Target, an antirestriction protein from Enterobacterales (possibly a single domain of it): MNTATPDFQPARILDGYVRLRFLPALFGDDFFRAEYNVYLYADRYLEGYDGAVWDFAQLPDSGGFMKPATDESWRFVNPNNGSDMTVSSEAAGIIITALVLNHRSWMYDRHDEEELCRHYCLRHRQLMAYTETHPEAAAIFRALD

Starting design, a 64-residue minibinder: MFAEIIEILGKKDPKLFKIFLNNSRDFLKDFLSEDSEKYKKIDKMNGIELYKLYFELIEEADKQ

A model of the two together, with the target as the first chain:
């Protein structure tokens, strides 16, 4: 019998001066536009979102995500894929960040921005790998389907 | 250029852009002395000024 549970290692919430470097490293030279997209998608998909303080969660492989800096749950609603689910702030952050990373990778591919496309694809892969062992993996992958 | 991008974002969705600016101001305050001129002015800075301040702080951190 295989009773092994994946050994989930939670992301590190950054503090201090390392926070200044997070968004440029996660996204790239376009990080202001990417950050704006995170807030746009939060406004669009998180019911009741009216701004929030956001944490920066760092993965061991230099990937990461942004998440609301609360312990609250959020109703994530996306009519385009039929999503309507309640998720933690971390899961909401993973979903929102993944949507932004995927959107921008496709956008840069379409406009022949190969370096930025490759970077966004890498960040997306890193976040999806983190998600595979996450306690809310099923909900996150369903939201991103 | 960045100035044009900031202007476009502010015109497209002013409410969301205000949320964006307030997040930027709150974030950057953590890296400024409360006695500094920039800390005292940050709530009046527009998106271009905040963007410039962000890069100035990154460059200062890189010198350490």
């Amino acid at each position: 019998m295989n009773t092994a549970t994946p050994d989930f290692q939670p992301a590190r919430i950054l503090d201090g001066y390392v926070r200044l470097r997070f968004l440029p490293a996660l996204f790239g030279d376009d990080f202001f536009r990417a950050e704006y997209n995170v807030y746009l998608y939060a406004d669009r998909y998180l019911e009741g979102y009216d701004g929030a303080v956001w944490d920066f969660a760092q993965l061991p492989d230099s990937g990461g995500f942004m998440k609301p800096a609360t312990d609250e749950s959020w109703r994530f609603v996306n009519p385009n894929n039929g999503s309507d689910m309640t998720v933690s702030s971390e899961a909401a952050g993973i979903i929102i960040t993944a949507l932004v990373l995927n959107h921008r990778s496709w956008m840069y591919d379409r406009h022949d921005e190969e370096e930025l496309c490759r970077h966004y694809c890498l960040r997306h892969r890193q976040l999806m790998a983190y998600t595979e062992t996450h306690p809310e993996a099923a909900a996150i992958f369903r939201a991103l389907d | 250029m960045f100035a044009e991008i900031i202007e476009i974002l502010g015109k497209k969705d002013p409410k969301l852009f205000k949320i964006f600016l307030n997040n930027s101001r709150d974030f950057l305050k953590d890296f400024l002395s409360e006695d500094s001129e920039k800390y005292k002015k940050i709530d009046k800075m527009n998106g271009i000024e905040l963007y410039k301040l962000y890069f100035e702080l990154i460059e200062e951190a890189d010198k350490q």

The site is a largely helical surface of the target, where Leu20, Phe31, Phe32, Tyr36 and Tyr39 lie among charged residues such as Arg19, Arg21, Arg33 and Asp43. The binder meets it with helices 1, 2 and 4. All structures and effects on binding described here come from computation, not experiment. Each design is compared with the working design, the best up to that point.

Ile6Phe/Leu16Met ranks level with the starting design. In helix 1, Ile6 rests against target Phe32, whereas the phenylalanine finds no steady partner. In helix 2, Met16 keeps the leucine's contacts with target Tyr36, Tyr39 and Leu40 and also reaches Asp43. Neither edit is kept.

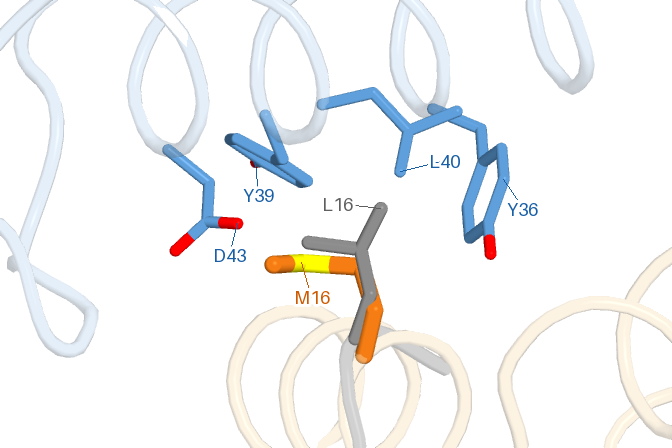
Leu16Met beside target Tyr36, Tyr39, Leu40 and Asp43, with the old side chain gray, the new one orange and the target's residues blue. These views use one predicted model apiece and draw its polar contacts as dashes; a bond that most other predictions lack is treated as absent in the text.

Leu16Tyr/Asp62Ser ranks far lower and is discarded. The binder cannot be placed with confidence, so the new contacts are unknown. Tyrosine may be too bulky for the space by target Tyr36, Tyr39 and Leu40, and serine lacks the charge for the helix 4 salt bridge to target Arg21. Either could be responsible.

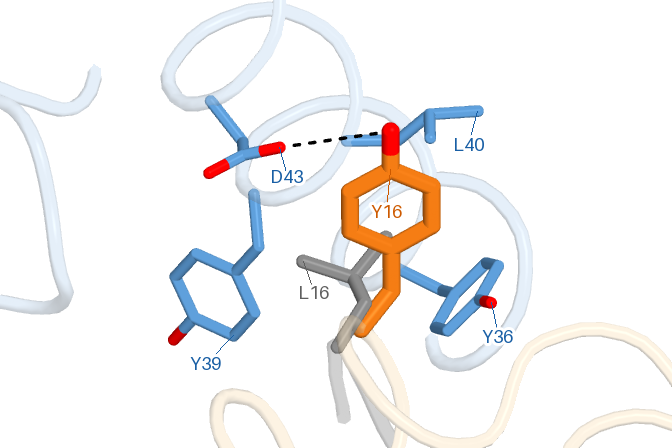
Leu16Tyr with target Tyr36, Tyr39, Leu40 and Asp43.

Ile5Gly/Phe17Leu ranks higher and becomes the working design. Gly5 gives up most of the isoleucine's contact with target Arg33, while binder position 17, in helix 2, only grazes target Tyr36 before and after. Binder Ile6 now reaches target Arg33 and Tyr36, and binder Leu50 meets target Phe32. Less bulk may let the helices settle differently, though the credit cannot be divided between the edits.

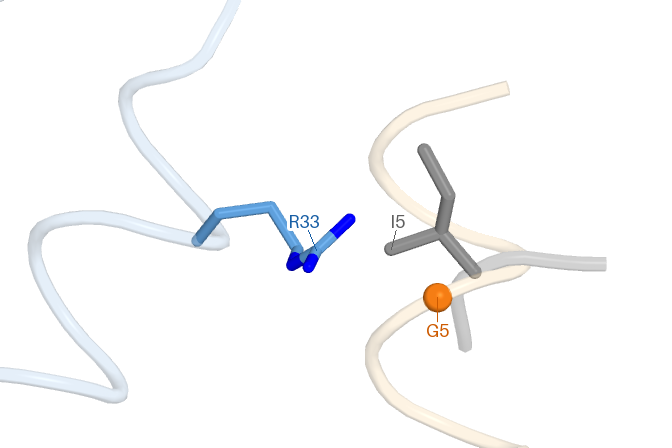
Ile5Gly next to target Arg33.

Tyr54His also ranks higher and is carried forward. In helix 4, the histidine keeps the tyrosine's hydrogen bond to the backbone of target Leu20 and stays against target Phe31, but loses side-chain packing with Leu20, Pro24 and Phe32. Elsewhere, binder Asp62 gains a hydrogen bond to target Tyr17, which binder Phe31 leaves. A smaller ring that can still bond to the backbone may simply fit better.

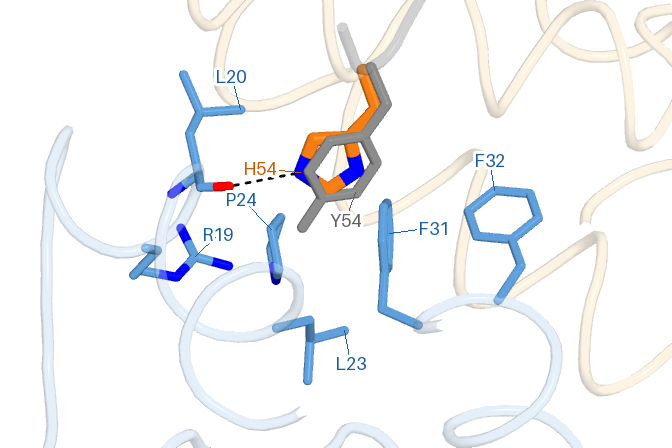
Tyr54His among target Leu20, Pro24, Phe31 and Phe32.

With Phe20Trp the design ranks lower, so the phenylalanine stays. Both rings, in the middle of helix 2, touch target Phe32, Glu35, Tyr36 and Tyr39. Some contacts appear elsewhere, but binder Ile6 loses target Arg33, binder Leu50 loses target Phe32, and binder Asp62 loses its bond to target Tyr17. The larger ring probably shifts the surrounding interface.

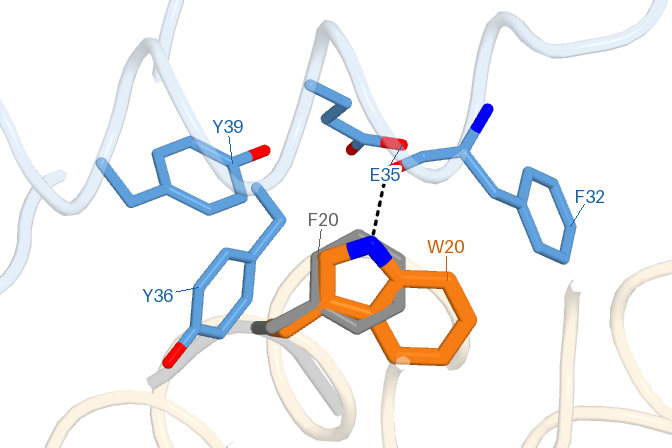
Phe20Trp against target Phe32, Glu35, Tyr36 and Tyr39.

Leu16Ile/Asp30Gln ranks higher, and both edits join the working design. Ile16 retains target Tyr36, Tyr39 and Leu40 and adds Asp43. Further along helix 2, Gln30 trades the salt bridge to target Arg19 for a hydrogen bond. Binder Asp13 also no longer lies close to the like-charged target Asp43. Better packing or less repulsion could explain the gain, but neither edit is tested alone.

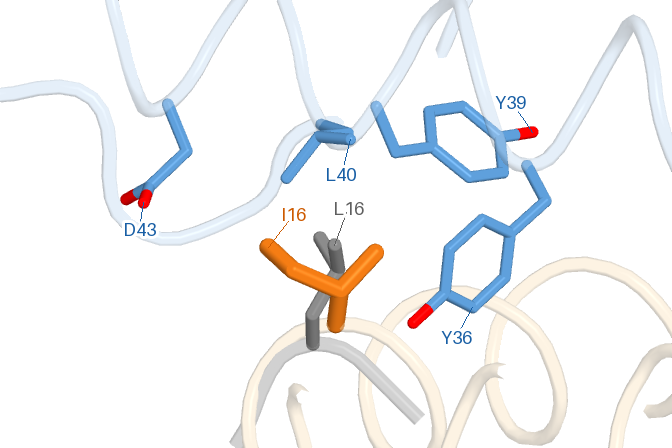
Leu16Ile with target Tyr36, Tyr39, Leu40 and Asp43.

Phe55Ile leaves the ranking essentially unchanged and is not adopted. Either side chain lies against target Phe31 from helix 4, which suggests that this hydrophobic contact does not require an aromatic ring.

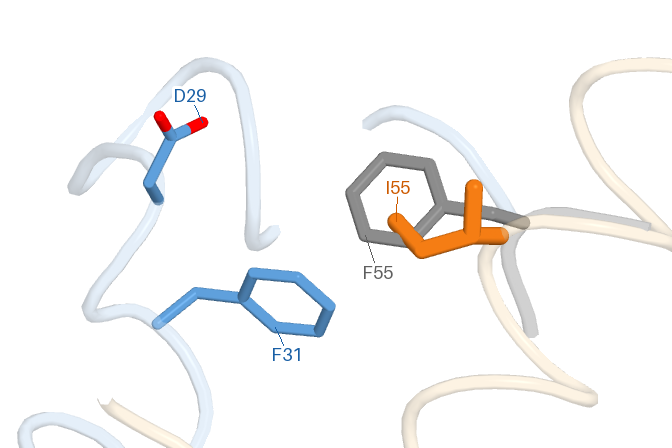
Phe55Ile near target Asp29 and Phe31.

Asp62Glu ranks about the same, and the aspartate remains. The longer acid preserves the salt bridge to target Arg21, as might be expected with so flexible a partner.

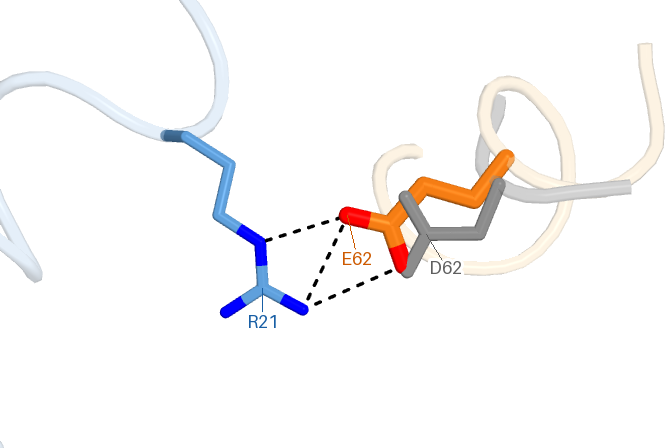
Asp62Glu and target Arg21.

For Gln30Asp/Ala61Met the ranking again holds steady, and neither edit is retained. Binder Asp30 restores the salt bridge to target Arg19. In helix 4, Ala61 only brushes target Tyr17 and Leu20, whereas Met61 leans on Tyr17 and Arg21, and binder Ile58 loses its contact with that arginine. The restored charge and added bulk bring no net benefit.

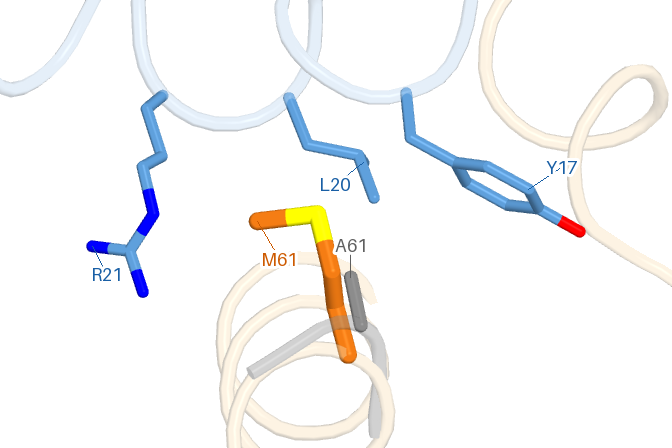
Ala61Met beside target Tyr17, Leu20 and Arg21.

Gly5Ile/His54Tyr ranks far lower and is dropped. Both positions return to their starting residues, Ile5 regaining target Arg33 and Tyr54 regaining target Phe32. Binder Phe2, however, moves to target Phe32 and loses target Asp29, Asp30 and its backbone hydrogen bond to Arg33. The extra bulk may displace the start of helix 1. The result agrees with the earlier gain from His54 alone, but does not reveal the share of position 5.

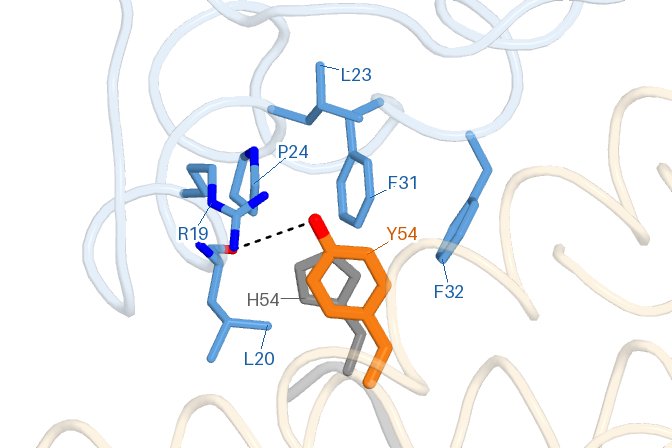
His54Tyr among target Leu20, Pro24, Phe31 and Phe32.

Phe2Pro/Asp13Asn ranks alongside the working design, which stays as it is. Pro2 keeps only target Asp29, giving up the phenylalanine's contacts with Asp30 and Arg33, hydrogen bond included. Binder position 13, in a loop, skims target Tyr36 and Leu40 as either residue. The contacts of Phe2 thus look dispensable, unless Asn13 offsets their loss.

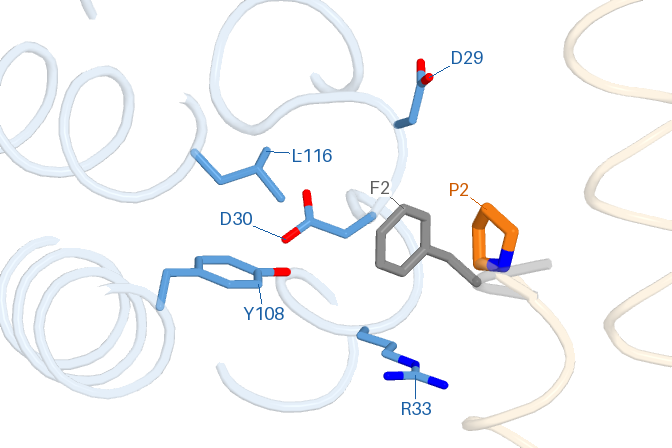
Phe2Pro near target Asp29, Asp30 and Arg33.

Phe2Tyr/Tyr51Phe ranks lower and is set aside. Tyr2 touches only target Asp30 and loses the backbone bond to Arg33. In helix 4, Phe51 still sits against target Phe31 and Phe32, but without a hydroxyl it loses the hydrogen bond to the backbone of target Asp29. Since position 2 tolerates proline, that hydroxyl is the likelier cause, though it is not isolated.

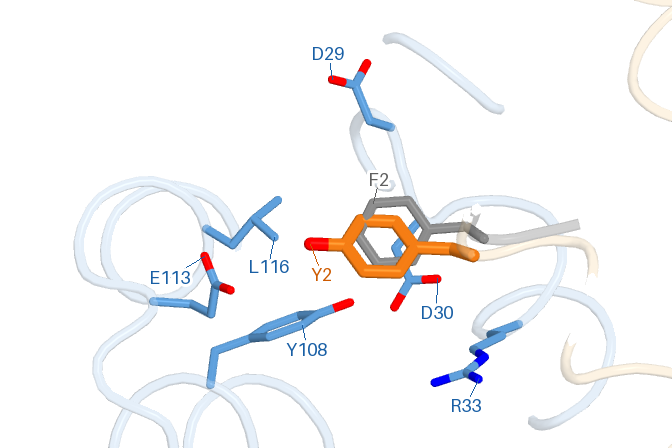
Phe2Tyr with target Asp29, Asp30 and Arg33.

Glu4Ala/Asp13Asn makes no real difference to the ranking and is not kept. Binder position 4, in helix 1, has no lasting target contact in either form, and position 13 remains at the fringe of target Tyr36 and Leu40. Neither negative charge appears to matter much.

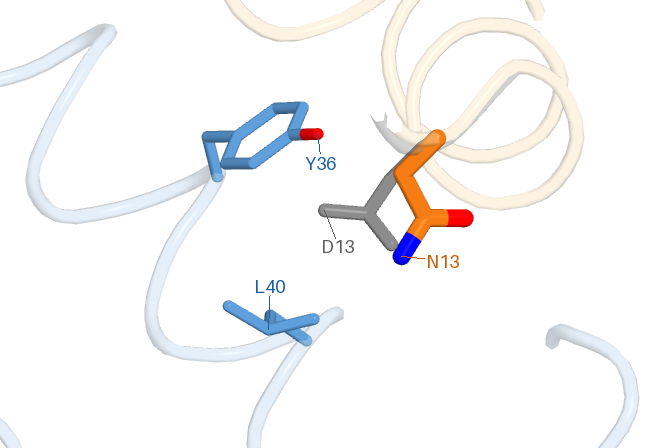
Asp13Asn by target Tyr36 and Leu40.

Ser24Thr/Leu57Ala ranks on a par with the working design and does not replace it. In helix 2, the added methyl of Thr24 firms up a faint contact with target Phe32. In helix 4, Ala57 still reaches target Leu20 despite its size. Both effects may be small, or they may cancel.

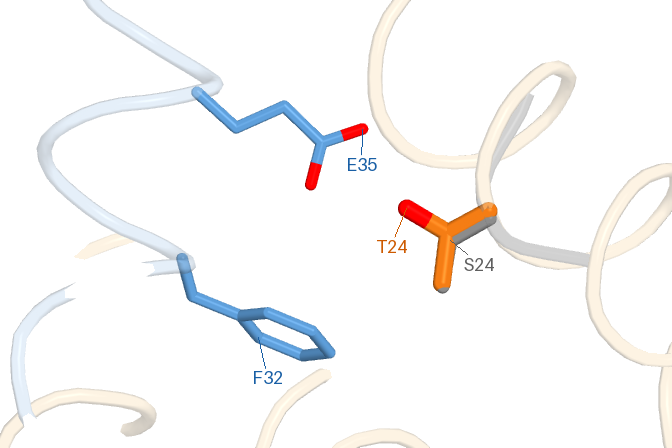
Ser24Thr beside target Phe32 and Glu35.

Ile6Thr/Leu50Ile ranks lower, and neither edit is taken up. The smaller, polar Thr6 loses the isoleucine's contacts with target Phe32, Arg33 and Tyr36. In helix 4, Ile50 no longer reaches target Phe32, and binder Phe2 also loses its bond to target Arg33. Thinner hydrophobic cover around target Phe32 is a plausible cause, and both edits contribute to that thinning.

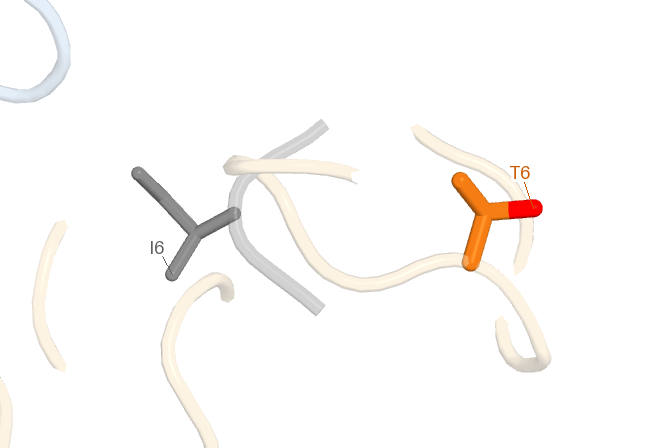
Ile6Thr, with the old binder laid onto the new pose and no target residue close enough to be drawn.

Ile6Phe/Asn23Met ranks lower and is rejected. Phe6 keeps target Phe32 but loses Arg33 and Tyr36. In helix 2, Met23 lies against target Tyr39, Ala52 and Val53, but lacks the asparagine's hydrogen bonds to Tyr39 and the Ala52 backbone. Phe6 appeared earlier without a net penalty, which points toward the lost hydrogen bonds, although the rest of that design was different.

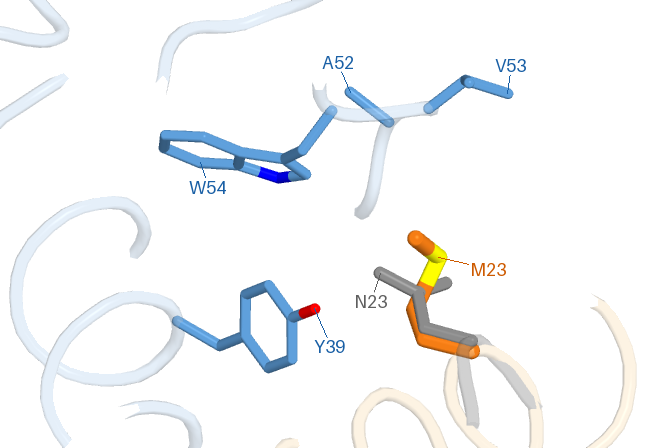
Asn23Met with target Tyr39, Ala52, Val53 and Trp54.

The best design overall carries Ile5Gly/Leu16Ile/Phe17Leu/Asp30Gln/Tyr54His. It ranks far higher than the start, and its interface is predicted with confidence.

Final design: MFAEGIEILGKKDPKILKIFLNNSRDFLKQFLSEDSEKYKKIDKMNGIELYKLHFELIEEADKQ

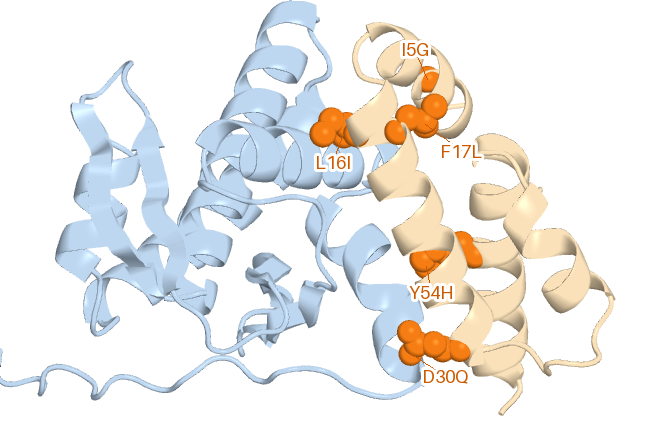
The whole final complex, with the target pale blue, the binder pale orange and the side chains that differ from the start shown as orange spheres.

Against this target, the predictions favor hydrophobic side chains of modest size around the aromatic patch. Binder Ile6, Phe20 and Leu50 cover target Phe32, and Ile16 sits by target Tyr36, Tyr39 and Leu40. Binder Phe27, Phe31, Leu57 and Ile58 cover target Leu20, though of these only position 57 is varied. Binder position 55 accepts phenylalanine or isoleucine.

The favored polar groups are those that bond to the target's backbone: binder His54 to Leu20, Tyr51 to Asp29, and Asn23 to Ala52 as well as to the Tyr39 side chain. Either acid at binder position 62 pairs with target Arg21, while glutamine at position 30 suffices for target Arg19. The best design also has the smaller Gly5 and Leu17, which arrive together.

The clearest things to avoid are tryptophan at binder position 20 and tyrosine in place of His54, each tested alone. On the weaker evidence of paired edits, the predictions also disfavor Ile5, Thr6 with Ile50, Tyr16 with Ser62, and loss of the hydrogen bonding at binder positions 23 and 51.